Interviewer: The target is [ribosomal protein bS18]-alanine N-acetyltransferase from Secundilactobacillus: MQNLRVQMATEAELIPLVKACARIATRAYSSGTGWTLKDFQADMGAAHRVYTVIYNGNQLVGYVGAVKVLDQVDITGVAVDPAYQRKGWAFKMISRLITSLEANTQVFLEVRKSNLAARHLYQRVGFTAINVRKAYYTHPDEDAILMKLSI

The starting binder is a nanobody: QVQLQESGGGLVQAGDSLRLSCTTSGSTSSIRRVGWFRQAPGEEREFGASIIGEVDTFYADSVKGRFTISRDNAKNTVYLQMNSLKAEDTAVYYCAALARDRGARGRFAPYWGQGTQVTVSS

Structure prediction before any mutation:
């Protein structure tokens, strides 16, 4: 068994992780719907970013990105390298993020209505569906389920 | 880009009501959430209330039952109705939106207004 570690990335670590996150997103979103290198450069160079990551040795194999403004947190992306998927690592990363947050923090995310696996995962973490955003996603057009967790 | 402008602040007596407005402009269809935050003198900024869409509202415990957030999409305006005001509600009130900065593929970023002062005298 390889020695995988889940941890919060420091602010200083974010820019150096841009290429690795883009590589994981390309592999995980094989239909071309994931964030590109430029998207990660913009996000990880911006203020208020919180990333939870998984390493195998020195290799990044997963991430959860979020925007944190005081006690209001929005998850922006979750990905695990396909070679490491279906082993609970996304659950562990999201749980680690939640543990790092103060009491009375509200956490939000959106997910494609058809993404039943992700919706089930978020429900296991403790998220509940609170709204449907009609035709929120494009390429293809699809409703989003807005989910919330209160800490 | 999203721009936010607060209005409606002022000086009132304890027990009074006041309504704040936050007018949003620019790429308003990219907004996920609009909220009100406040910062009292010498304190850190804190969450007050937020709204998703037209009906999903959330409140800090300190204002629940006294404050009501609402939205008029035709006017691109979010309101904060503040009733039964107390001296401890004295603060600069900031409107904030979480929105994608470059359409559906852009990153989420917070956008802030410049703030409006609310002063509640005893």
């Amino acid at each position: 068994m390889q020695n995988l570690r889940v941890q919060m990335a420091t602010e200083a670590e974010l820019i150096p992780l841009v290429k690795a996150c883009a590589r994981i997103a390309t592999r995980a979103y094989s239909s071309g719907t994931g964030w590109t290198l430029k998207d990660f450069q913009a996000d990880m160079g911006a203020a208020h970013r919180v990333y939870t990551v998984i390493y195998n040795g020195n290799q990044l194999v997963g991430y959860v990105g979020a925007v944190k403004v005081l006690d209001q947190v929005d998850i922006t992306g979750v990905a695990v390298d396909p070679a490491y998927q279906r082993k609970g690592w996304a659950f562990k990363m999201i749980s680690r993020l939640i543990t790092s947050l103060e009491a009375n923090t509200q956490v939000f995310l959106e997910v494609r209505k058809s993404n039943l696996a992700a919706r089930h995962l978020y429900q296991r973490v403790g998220f509940t569906a609170i709204n449907v955003r009609k035709a929120y996603y494009t390429h293809p057009d699809e409703d989003a389920i807005l989910m919330k967790l209160s800490i | 880009q999203v721009q936010l402008q607060e209005s409606g602040g002022g000086l009132v007596q304890a027990g009074d009501s006041l309504r704040l407005s936050c007018t949003t402009s620019g790429s308003t269809s990219s907004i996920r959430r609009v909220g009100w935050f406040r910062q009292a003198p010498g304190e850190e900024r804190e969450f007050g209330a937020s709204i998703i869409g037209e009906v999903d509202t959330f409140y800090a415990d300190s204002v629940k039952g006294r404050f009501t957030i609402s939205r008029d999409n035709a006017k691109n305006t979010v309101y904060l109705q503040m009733n039964s005001l107390k001296a401890e509600d004295t603060a600069v009130y900031y409107c904030a939106a979480l929105a994608r900065d470059r359409g559906a593929r852009g990153r989420f970023a917070p956008y802030w207004g410049q703030g409006t002062q609310v002063t509640v005298s005893s």

Designer: All structures and binding outcomes here are computed predictions, with nothing measured in a laboratory.

Interviewer: The first candidate carries R33->K and F58->Y. Binder R33 has a salt bridge to target D74, a hydrogen bond to Q72 and contact with F108, while binder F58 rests on target F108, I130 and K148. Is this an upgrade?

Designer: No, a predicted downgrade, so the start remains our reference. No reliable pose emerges to show which mutation is responsible.

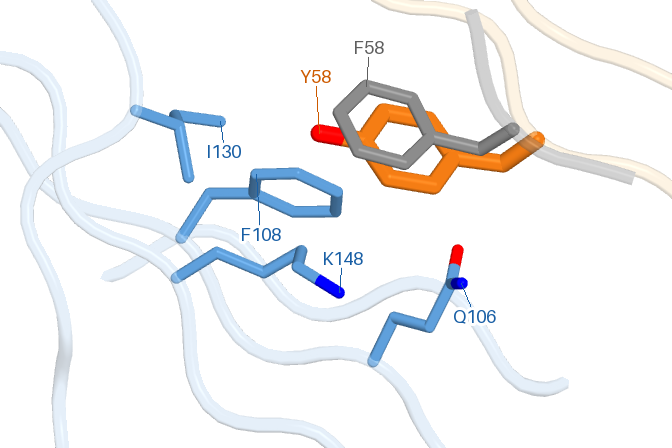
F58->Y is shown with the old side chain gray, the new one orange, and target F108, I130 and K148 blue. These views use one predicted model apiece and draw its polar contacts as dashes; the text counts only contacts that most of the models share.

Interviewer: Binder I52 touches target F108 and L146, and binder L98 touches target D74. Does I52->F with L98->A outperform the reference?

Designer: No, it is predicted to underperform. Its placement is uncertain, so contacts cannot explain why.

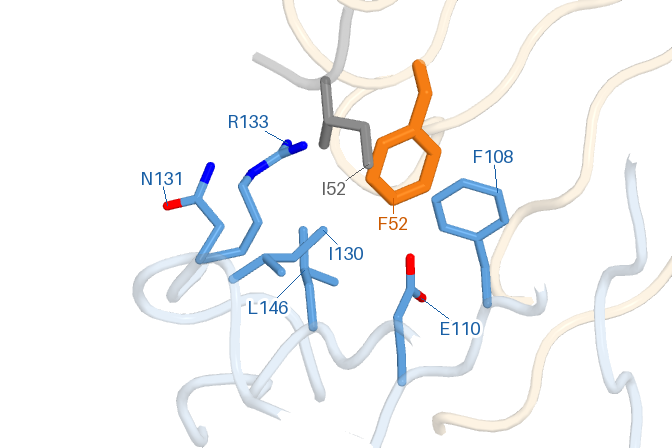
I52->F is shown near target F108, I130 and L146.

Interviewer: Next, F58->K changes that same ring, and A104->P changes a CDR3 residue grazing target T138. Weaker binding, or stronger?

Designer: Weaker, the prediction says, with no dependable pose. Lost aromatic packing may matter, but so may the proline.

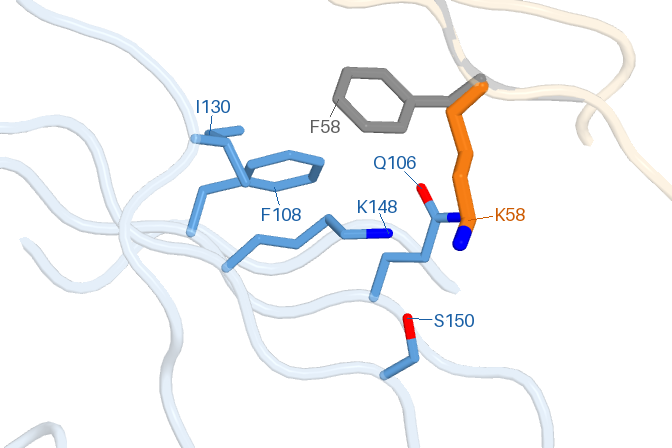
F58->K is laid onto the earlier pose beside target F108, I130 and K148.

Interviewer: In CDR1, R32 forms salt bridges with target D74 and E110. Is R32->Y an upgrade?

Designer: Yes, a predicted upgrade, and the new reference. The tyrosine hydrogen-bonds to target E110 and lies against E110 and R133. Binder R102 gains a salt bridge to target D39, and binder F108 gains contact with target V67 and D74. A polar ring probably suits this spot by combining packing with hydrogen bonding.

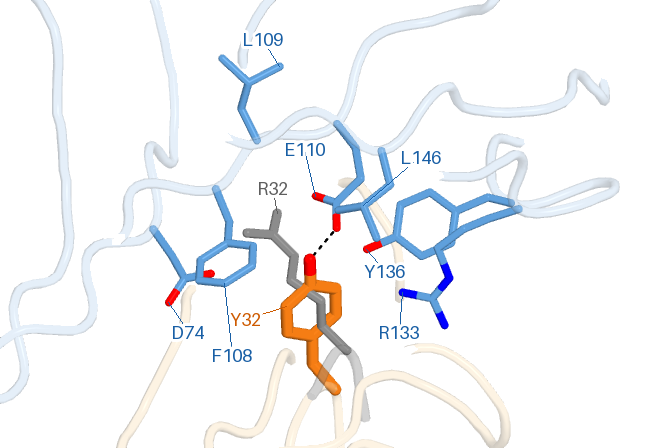
R32->Y is shown among target D74, E110 and R133.

Interviewer: Binder V55 skims target N131, and R107 in CDR3 meets target W35, A42 and D43. Does V55->T with R107->P outperform the reference?

Designer: Yes, it outperforms in the prediction, and both mutations carry forward. T55 still only skims, while P107 sits against target W35, D39 and D43. Proline may steady the loop, though the two mutations are not separated here. The gain comes despite binder R100 losing its salt bridge to target E110, and binder A104 leaving target Y136 and Y137.

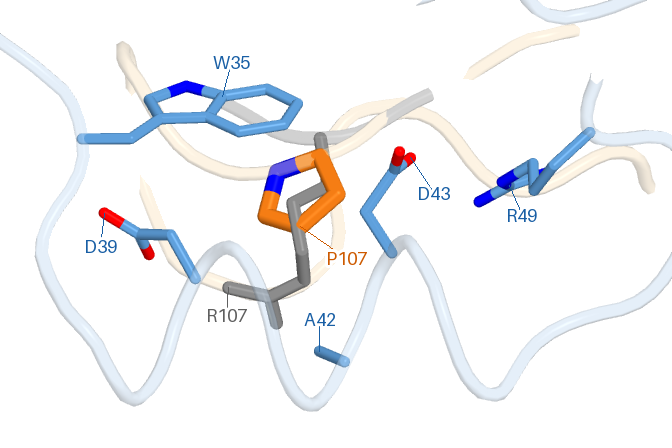
R107->P is shown beside target W35, D39 and D43.

Interviewer: Binder R33 still contacts target D74 and F108, and S50 in CDR2 brushes target Q72. Would R33->Y with S50->Y bind weaker or stronger?

Designer: Far weaker, by prediction, and without a trustworthy pose. Losing the salt bridge, adding bulk, or both could be responsible.

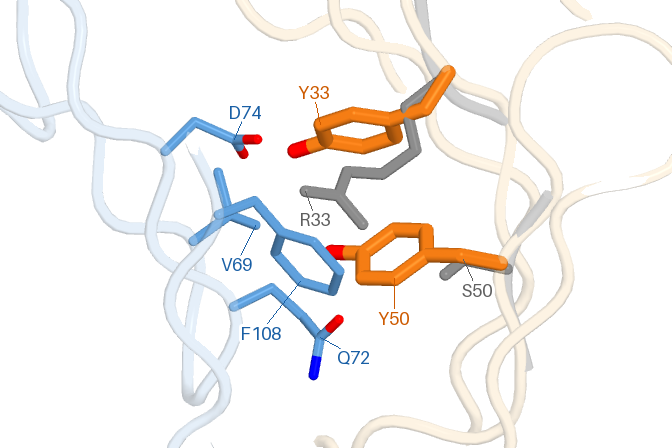
R33->Y and S50->Y are laid onto the earlier pose near target Q72, D74 and F108.

Interviewer: P110 in CDR3 hardly reaches target H48, R49 and V69. Is P110->L an upgrade?

Designer: Yes, a large predicted upgrade that becomes the reference. Leucine settles against target H48 and V69, plausibly filling space that proline leaves open. Binder F37 trades target Q72 for V69, and binder A104 regains target Y137.

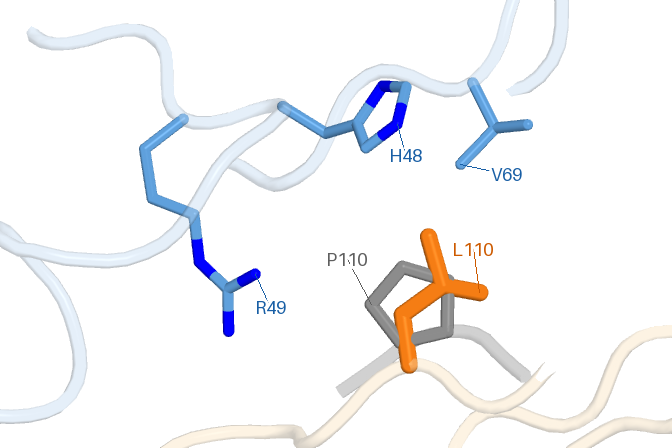
P110->L is shown with target H48, R49 and V69.

Interviewer: P107->R restores arginine where proline meets target W35, D39 and D43. Does it outperform the reference?

Designer: No, it is expected to underperform. Arginine touches target W35 and A42 but misses both aspartates. This isolates proline's benefit, and suggests that shape matters more here than positive charge.

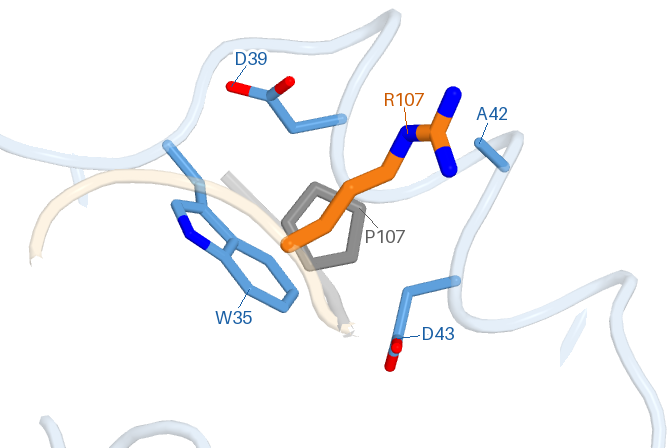
P107->R is shown with target W35, D39, A42 and D43.

Interviewer: Binder S50 only brushes target Q72. Would S50->T bind weaker or stronger?

Designer: Probably neither; they are predicted roughly equal, and the reference stays. Threonine makes the same faint contact, so its extra methyl seems tolerated. Binder F47 gains target D71, while binder I52 loses target L146.

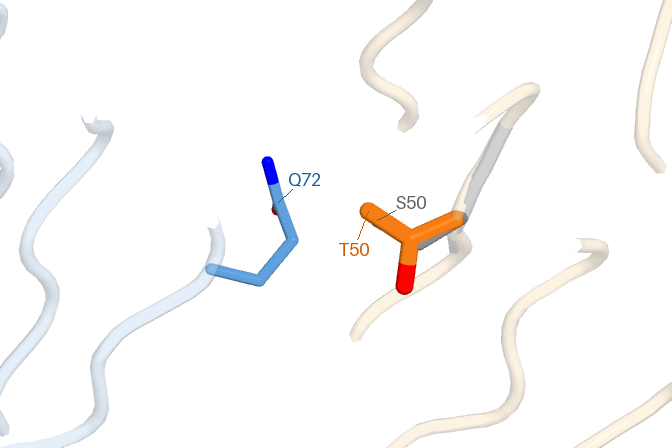
S50->T is shown beside target Q72.

Interviewer: At that same serine, is S50->Y alone an upgrade?

Designer: No, a large predicted downgrade. Tyrosine hydrogen-bonds to target Q72 and presses on Q72 and F108, but binder R33, D56 and L98 lose their packing against target F108, L146 and D74, respectively. The ring probably crowds its neighbors in a way threonine does not.

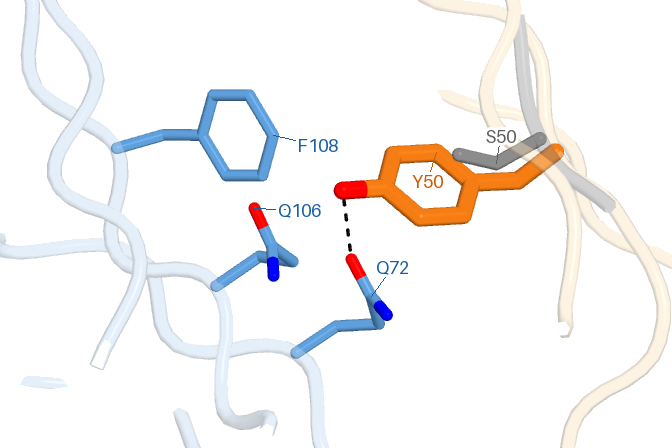
S50->Y is shown with target Q72, Q106 and F108.

Interviewer: In CDR3, R100 lightly touches target W35, T76, E110 and Y136, and G103 shares a backbone hydrogen bond with target Y136. Does R100->H with G103->E outperform the reference?

Designer: No, they are predicted to perform alike, so neither is kept. H100 hydrogen-bonds to target Y136, while E103 has no lasting contact. Binder L98 and A104 lose packing, and binder D101 nears the like-charged target D39. The new bond may offset those costs.

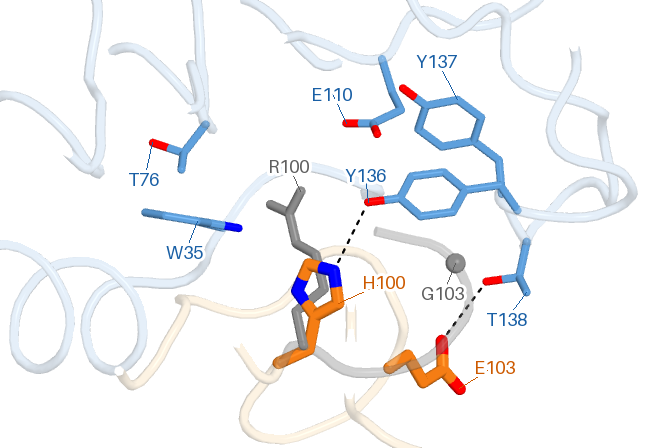
R100->H and G103->E are shown near target E110, Y136 and Y137.

Interviewer: Binder R102 now only grazes target A135, Y136 and T138. Would R102->K bind weaker or stronger?

Designer: Roughly equally in the prediction, leaving the reference unchanged. Lysine finds no steady partner, suggesting that this side chain contributes little direct contact.

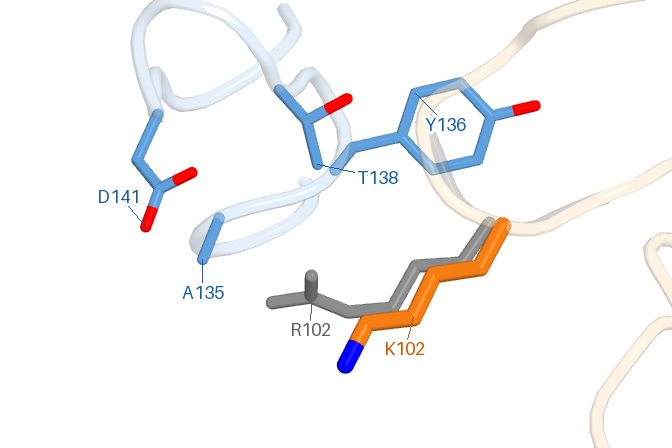
R102->K is shown near target A135, Y136 and T138.

Interviewer: In CDR2, I52 contacts target F108 and L146, and F58 covers target F108, I130 and K148. Is I52->L with F58->L an upgrade?

Designer: No, a steep predicted downgrade. L52 keeps only target L146, and L58 shifts to target Q72 and Q106. Binder S50 gains a hydrogen bond to target Q72, but binder D56 loses packing against target N131 and L146. This patch seems to need shape as well as hydrophobicity, though neither mutation can be blamed alone.

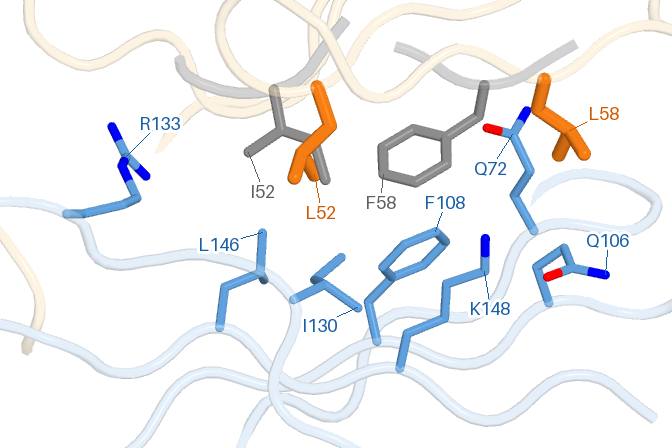
I52->L and F58->L are shown among target Q72, Q106, F108 and L146.

Interviewer: R33->I replaces the arginine that pairs with target D74 and leans on target F108. Does it outperform the reference?

Designer: No, it is predicted to underperform badly, with no reliable pose. Isoleucine cannot form the salt bridge, a likely cause.

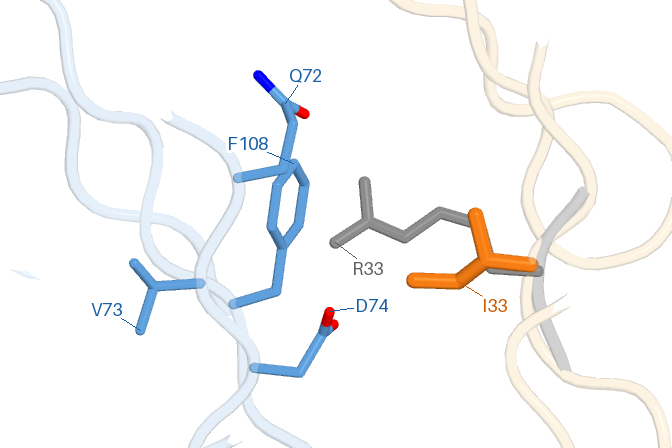
R33->I is laid onto the earlier pose beside target Q72, D74 and F108.

Interviewer: R33->V replaces that arginine too, while F58->L removes the ring from target F108, I130 and K148. Together, weaker or stronger?

Designer: Far weaker is the prediction. The placement is again uncertain, but the result fits the other losses involving these positions.

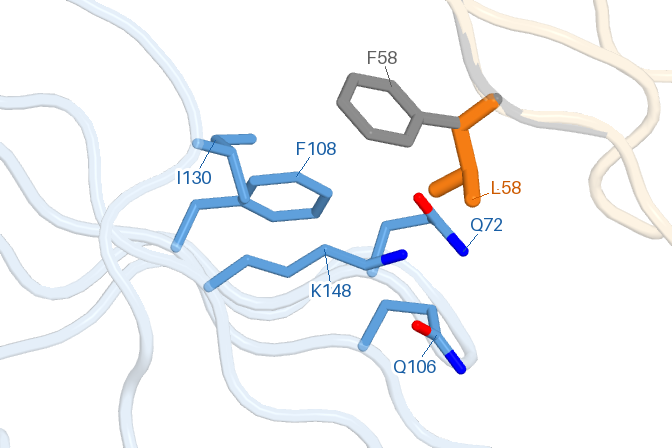
F58->L is laid onto the earlier pose near target F108, I130 and K148.

Interviewer: Which design is best overall?

Designer: The one carrying R32->Y, V55->T, R107->P and P110->L. It has a confidently modelled interface and is predicted to bind far better than the start: QVQLQESGGGLVQAGDSLRLSCTTSGSTSSIYRVGWFRQAPGEEREFGASIIGETDTFYADSVKGRFTISRDNAKNTVYLQMNSLKAEDTAVYYCAALARDRGARGPFALYWGQGTQVTVSS

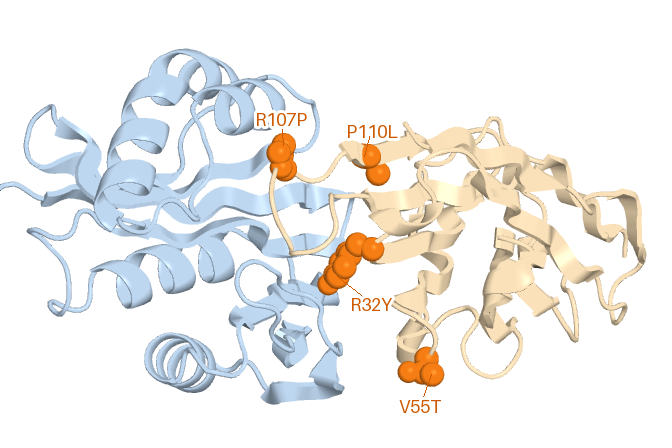
The final complex shows the target pale blue, the binder pale orange and the mutated side chains as orange spheres.

Interviewer: What does this target want from a binder?

Designer: In CDR1, the predictions favor a hydrogen-bonding ring at 32 facing target E110, and arginine at 33 facing target D74. In CDR2, they favor I52 and F58 on the hydrophobic patch around target F108, with a small residue at 50. In CDR3, they favor proline at 107 against target W35, and leucine at 110 against target H48 and V69. Framework residues F37, R45, F47 and W112 cover target V69, L70 and Q72, though no mutation tests them.

The changes tried at binder 100, 102 and 103 look neutral, and T55 has no demonstrated benefit of its own. The predictions argue against bulk at 50 and against replacing R33. Every candidate altering I52 or F58 also fares worse, although each carries two mutations.